Interviewer: We start with an 89-residue minibinder and its target, a DUF503 domain-containing protein from a Synergistaceae bacterium. How does the binder sit?

Target: MLRNRGGETTFQLGGVPCYFGILLAELEIPWSRSLKDRRMVVRSLLEKLRKGANVTASDLGPDGAWAMVCLAVATAANDIGQVKSVLDRAEDFLDREAESLDFEMLATRRKVGSYDEFSNREN

Starting binder: PDPELEEHDRELVALFDRYAPDKGELKDAVLRGAETPNQRFNAVVRLIYSLLGRAPGDEELKELLKRVRRANAEARREARRAEDEDDDQ

The predicted pose of the binder on its target:
């Protein structure tokens, strides 16, 4: 008999923990003079992020701007500390690449949460 | 000194004054419009790149920019640590 224990929402497989996080990073590439310049930097960053960490990474635009980039980096795990650690390492990687590629980290924001915090009670 | 300026902002202002001493009014307008140290840093760097038409070639300028980038990155890391410590409240 598998009842809800401790008020947690259970999954079909007995309520496995699920945490997720997203990092948004706003960059500027002041030396960029074209969409080609922008694409070269962004492609390199996304490839390295995806290969170097357990993340999905995406270019959010804005479209048509050759010097501005907003990236999303997301991860999920069964431990909130691991989620935070992955996002920390992704941000640290972007800071190292900023020195190498001469772009500026304008802003970062992140959100970390539990899947249970977003579901209806007793789902 | 302007209490809104941090040490890296002072270094950026000195950098701007070295490279564009005749553009002080533009610098002041840009700094007045920026609300955070990151915004001020990026506004000044962008303005310098715009005036030069290229990335800075001066090794001293490169080293200053690296120090400011590291300081900004450390400030973001410190803010993350402070948020974790607020869990004690």
């Amino acid at each position: 008999m598998l009842r809800n224990r401790g008020g947690e929402t259970t999954f079909q497989l007995g309520g496995v923990p699920c945490y997720f996080g997203i990092l948004l990073a706003e960059l500027e590439i002041p030396w960029s003079r074209s969409l080609k310049d922008r694409r070269m930097v962004v492609r390199s960053l996304l490839e390295k992020l995806r290969k170097g960490a357990n993340v999905t990474a995406s270019d959010l635009g804005p479209d048509g701007a050759w010097a501005m980039v907003c990236l999303a980096v997301a991860t999920a795990a069964n431990d909130i500390g691991q989620v935070k650690s992955v996002l920390d390492r992704a941000e640290d990687f972007l800071d190292r690449e900023a020195e190498s590629l001469d772009f500026e980290m304008l802003a970062t924001r992140r959100k970390v949460g539990s899947y249970d915090e977003f579901s209806n009670r007793e789902n | 000194p302007d209490p809104e300026l941090e040490e890296h902002d002072r270094e950026l202002v000195a950098l701007f004054d070295r490279y564009a001493p005749d553009k002080g009014e533009l610098k002041d307008a840009v700094l007045r419009g920026a609300e955070t140290p990151n915004q001020r840093f990026n506004a000044v760097v962008r303005l310098i790149y715009s005036l030069l038409g290229r990335a800075p070639g001066d090794e001293e300028l490169k080293e200053l920019l690296k120090r400011v980038r590291r300081a900004n990155a450390e400030a973001r890391r410190e803010a993350r640590r402070a948020e974790d410590e607020d869990d004690d409240q």

Designer: It has no reliably predicted position on the target. Every structure and outcome here is computed, and none is measured. We compare each design with the parent sequence, meaning the best binder so far.

Interviewer: What's the predicted effect on binding of mutating the binder's asparagine 42 to alanine?

Designer: Strongly positive. The binder now settles into place, with Ala42, on helix 3, just brushing the target's Glu28 and Leu106. A small, helix-friendly side chain may let this helix lie closer. This becomes the parent sequence.

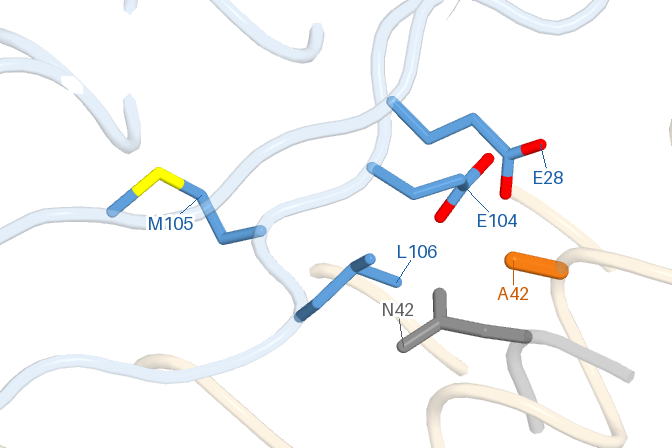
Asparagine 42 to alanine near the target's Glu28 and Leu106, with the old side chain gray, the new one orange and target residues blue. Dashes in these pictures mark polar contacts in a single prediction; a bond that most other predictions lack is treated as absent in the text.

Interviewer: Is the design with arginine 76 to asparagine and aspartate 87 to histidine predicted to bind worse?

Designer: Yes, far worse, with no dependable placement. In the parent sequence, Arg76 on helix 4 forms salt bridges with the target's Glu91 and Asp95 and rests against its Met105 and Thr108. Asp87 has no lasting contact, so I suspect the arginine, though the mutations aren't separated.

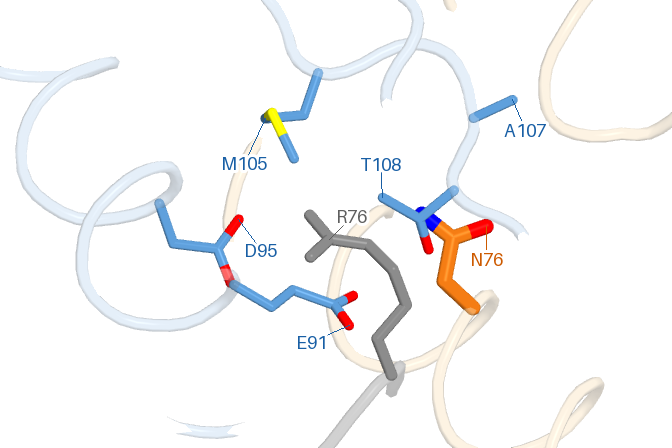
Arginine 76 to asparagine near the target's Glu91, Asp95, Met105 and Thr108.

Interviewer: Would arginine 54 to proline change predicted binding?

Designer: Essentially no. This loop arginine has no stable contact, while proline leans on the target's Pro30. The binder's Ala42 and Arg46 also pack against the target's Leu106, and Arg46 pairs with its Glu26. These extras bring no clear gain, so the parent sequence stays.

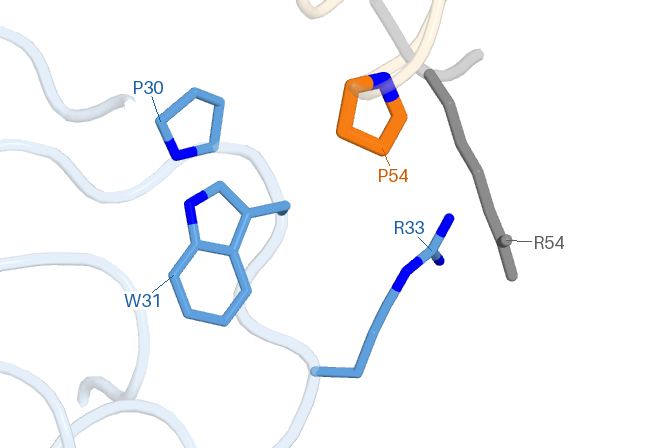
Arginine 54 to proline near the target's Pro30, Trp31 and Arg33, with the old binder overlaid on the new pose.

Interviewer: Would glycine 53 to lysine with arginine 76 to tyrosine make a stronger or weaker candidate?

Designer: Much weaker, the prediction suggests, and its position becomes uncertain. The loop's Gly53 grazes the target's Arg33, which might repel a lysine, and tyrosine cannot replace Arg76's salt bridges. Either could contribute.

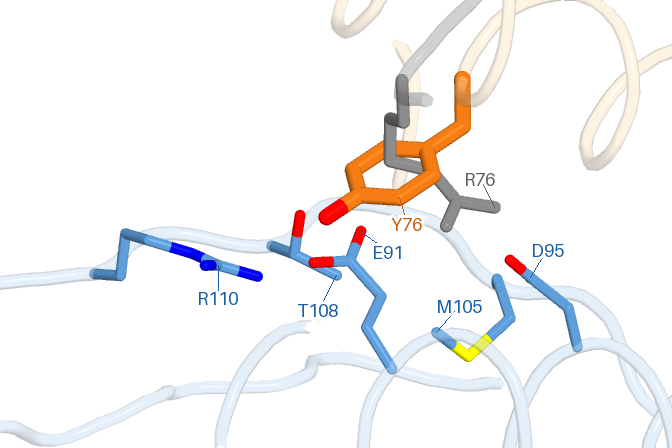
Arginine 76 to tyrosine, overlaid on the earlier pose, near the target's Glu91, Asp95 and Met105.

Interviewer: With arginine 69 to methionine and alanine 73 to serine, would the binder lose grip?

Designer: Yes, its predicted grip loosens sharply, leaving no clear pose. Both sit on helix 4. Arg69 pairs with the target's Asp102 and Glu104, lies against its Ala98 and hydrogen-bonds to its Phe103 backbone, while Ala73 nestles against the target's Asp95. Methionine lacks the charge and serine favors helices less, but I can't divide the blame.

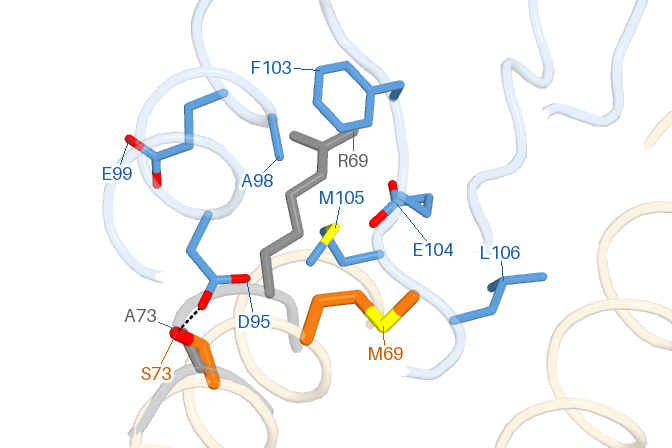
Arginine 69 to methionine and alanine 73 to serine near the target's Asp95, Ala98, Phe103 and Glu104.

Interviewer: Describe the change in predicted affinity from arginine 69 to tyrosine alone.

Designer: It falls steeply, and the binder again has no trustworthy position. Neither methionine nor tyrosine offers a positive charge to the target's Asp102 and Glu104, so bulk alone seems insufficient here.

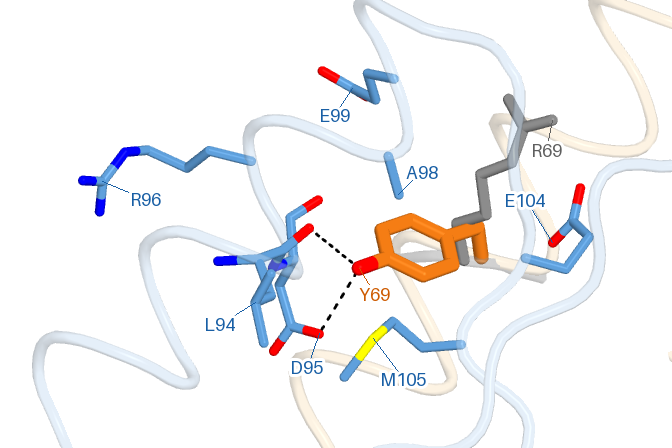
Arginine 69 to tyrosine near the target's Asp95, Ala98, Glu99 and Glu104.

Interviewer: What's the predicted effect of arginine 76 to glycine?

Designer: Strongly negative, with no settled pose, and here the position is changed by itself. Glycine gives up the salt bridges to the target's Glu91 and Asp95, along with the packing, and may also loosen the helix.

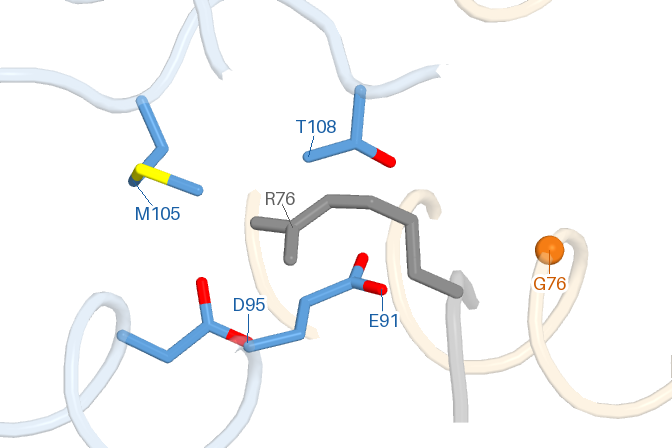
Arginine 76 to glycine near the target's Glu91, Asp95, Met105 and Thr108.

Interviewer: Is the arginine 80 to leucine design expected to bind worse than the parent sequence?

Designer: Yes, much worse, and it can't be placed reliably. Arg80, a turn further along helix 4, bridges to the target's Asp88, Glu91 and Asp92. It also lies against the target's like-charged Arg110, but attraction to that acidic cluster apparently outweighs any repulsion.

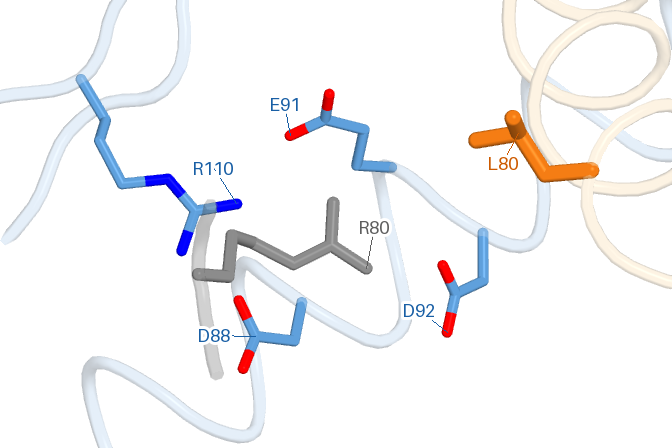
Arginine 80 to leucine, overlaid on the earlier pose, near the target's Asp88, Glu91, Asp92 and Arg110.

Interviewer: Would arginine 46 to tyrosine leave the binder binding any differently?

Designer: Yes, far more weakly in the prediction, with no convincing pose. Arg46 forms a salt bridge with the target's Glu28, which probably anchors helix 3. A neutral aromatic ring cannot reproduce that pairing.

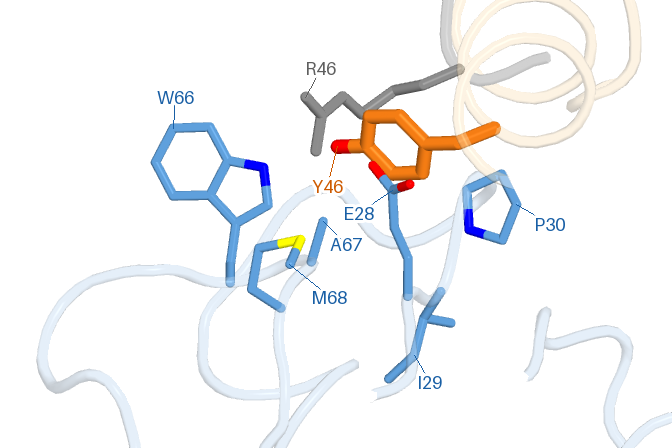
Arginine 46 to tyrosine, overlaid on the earlier pose, near the target's Glu28, Pro30 and Ala67.

Interviewer: Is glycine 53 to arginine with arginine 76 to leucine a stronger or weaker candidate?

Designer: Far weaker, by prediction, and the placement is uncertain. Arg53 might repel the target's Arg33, but every replacement of the binder's Arg76 so far removes its charge and fares badly, so that loss could suffice.

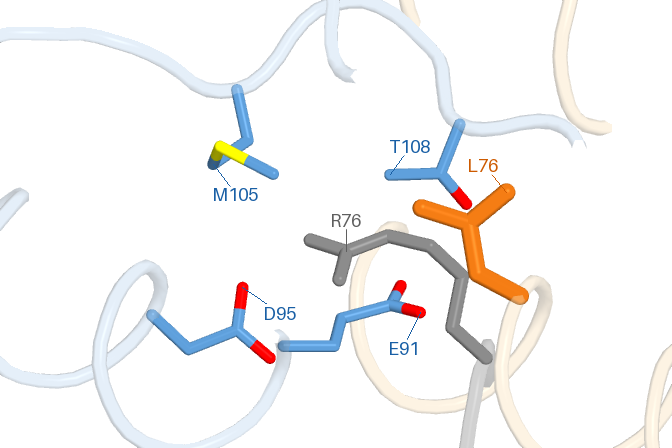
Arginine 76 to leucine near the target's Glu91, Asp95, Met105 and Thr108.

Interviewer: Would asparagine 38 to glutamine with valine 45 to leucine cost the binder grip?

Designer: No, its predicted grip tightens. Both helix 3 side chains get longer. Gln38 packs against the target's Leu106, which asparagine only skims, and Leu45 keeps valine's contact with the target's Pro30 while reaching its Glu104. Fuller packing plausibly outweighs a lost salt bridge between the binder's Arg70 and the target's Glu99. Both mutations enter the parent sequence and share the credit.

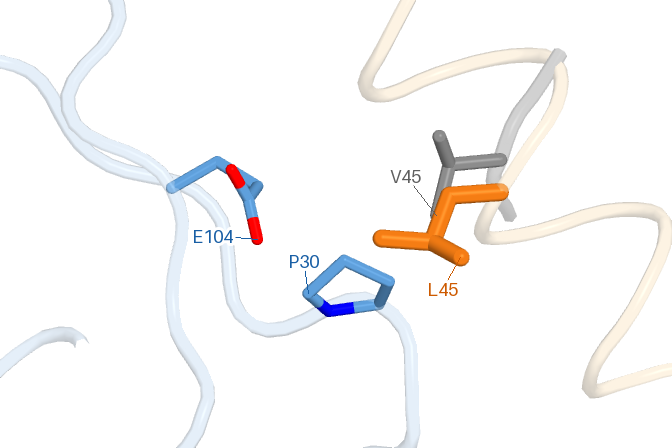
Valine 45 to leucine near the target's Pro30 and Glu104.

Interviewer: On this parent sequence, how does predicted affinity respond to arginine 54 to proline?

Designer: It holds steady. Arginine brushes the target's Trp31 and Arg33, and proline only the latter. The binder's Asn72 also loses its hydrogen bond to the target's Met105 backbone, at no evident cost. Proline isn't carried forward.

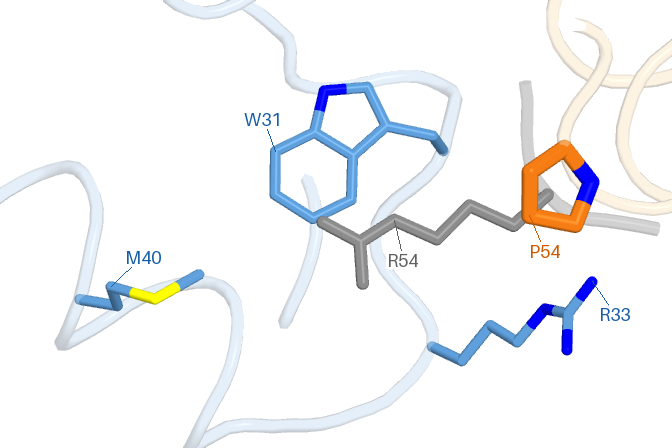
Arginine 54 to proline near the target's Trp31, Arg33 and Met40.

Interviewer: What's the predicted effect of asparagine 72 to aspartate?

Designer: Strongly negative. Aspartate, on helix 4, cannot donate that hydrogen bond and only grazes the target's Met105. The binder's Leu45 and Tyr49 lose their packing on the target's Pro30 and Trp31, although its Arg70 salt bridge returns. Since the previous design tolerates losing the hydrogen bond, I suspect the negative charge facing an acidic surface.

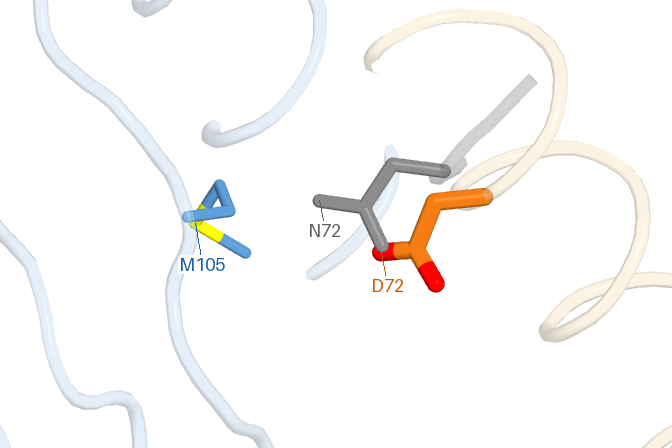
Asparagine 72 to aspartate near the target's Met105.

Interviewer: Is the design with glutamine 39 to methionine and serine 50 to aspartate predicted to bind worse?

Designer: Yes, worse. On helix 3, Met39 keeps glutamine's light touch on the target's Leu106 and adds one on its Glu26. Asp50 forms a salt bridge with the target's Arg33, which serine merely brushes, and the binder's Arg70 pairs with the target's Glu99 again. These contacts don't explain the decline.

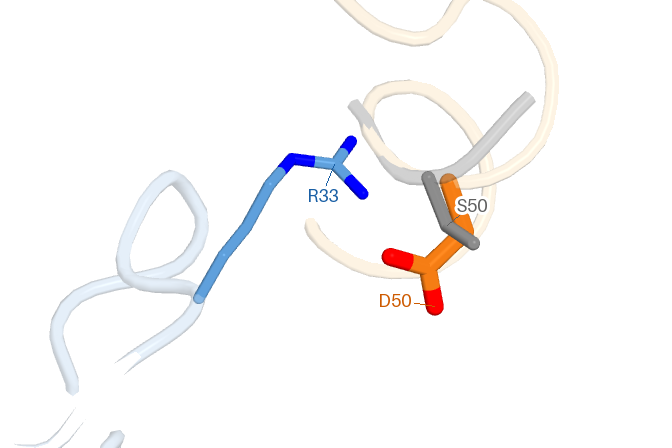
Serine 50 to aspartate near the target's Arg33.

Interviewer: Would phenylalanine 41 to methionine with arginine 54 to lysine alter predicted binding?

Designer: Not appreciably. Phe41 on helix 3 rests against the target's Glu104, and Arg54 skims its Trp31 and Arg33. Neither replacement holds a contact, so those interactions seem dispensable. The parent sequence stays.

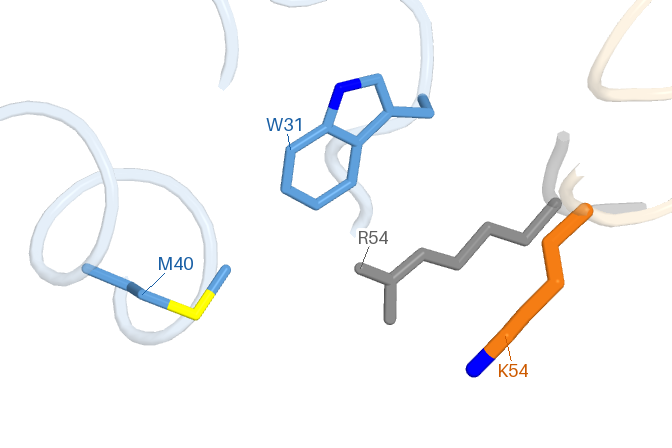
Arginine 54 to lysine near the target's Trp31 and Met40.

Interviewer: Would alanine 55 to lysine with leucine 65 to lysine make a stronger or weaker candidate?

Designer: Stronger, the prediction suggests. The loop's Ala55 has no lasting contact, and Leu65 on helix 4 just grazes the target's Glu104. Both lysines form salt bridges with the target's Asp102, and Lys55 also lies against its Trp31. The binder's Arg69 hydrogen-bonds to the target's Phe103 backbone, while Asn72 loses its backbone bond. Added positive charge probably suits this acidic loop, though neither lysine is tested alone. Both join the parent sequence.

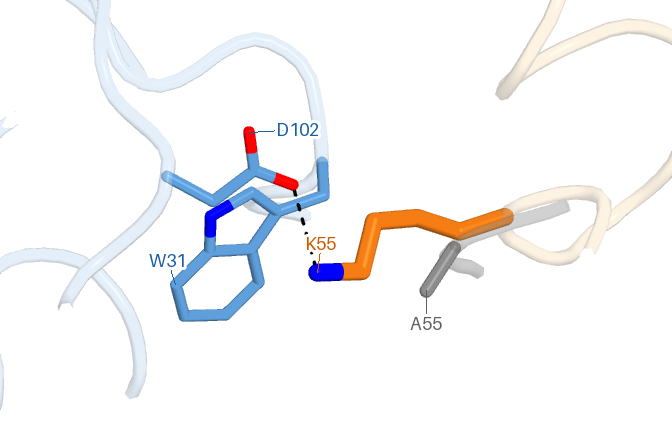
Alanine 55 to lysine near the target's Trp31 and Asp102.

Interviewer: Would valine 13 to alanine loosen the binder's grip?

Designer: No, its predicted grip stays about the same. Neither side chain at this helix 1 position engages the target. A new hydrogen bond from the binder's Gly53 backbone to the target's Arg33 makes no clear difference, and valine stays.

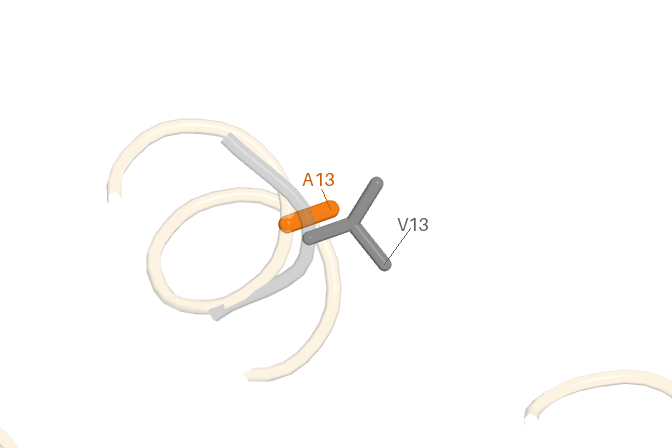
Valine 13 to alanine, with no target residue close enough to draw.

Interviewer: Which design is best overall?

Designer: The one carrying Gln38, Ala42, Leu45, Lys55 and Lys65. It has a confidently modelled interface and is predicted to bind far better than the starting design.

Final binder: PDPELEEHDRELVALFDRYAPDKGELKDAVLRGAETPQQRFAAVLRLIYSLLGRKPGDEELKELKKRVRRANAEARREARRAEDEDDDQ

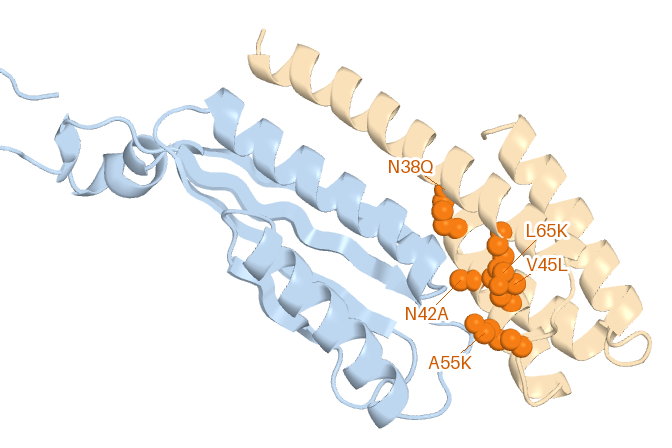
The final complex, with the target pale blue, the binder pale orange and side chains that differ from the start as orange spheres.

Interviewer: So what does this target want from a binder?

Designer: The predictions favor long, positive side chains facing its acidic residues. The binder's Arg46 meets the target's Glu28, Arg69 its Asp102 and Glu104, Arg76 its Glu91 and Asp95, and Arg80 its Asp88 and Glu91. Lys55 and Lys65 add to these at the target's Asp102, as does Arg77 at its Asp92.

On helix 3, they favor a small alanine at 42, with Gln38, Leu45 and Tyr49 packing against the target's Leu106, Pro30 and Trp31. Binder positions 13, 41 and 54 tolerate the changes tried. The predictions argue against neutral replacements for arginines 46, 69, 76 and 80, against aspartate at 72, and against pairing Met39 with Asp50, despite the salt bridges that design gains.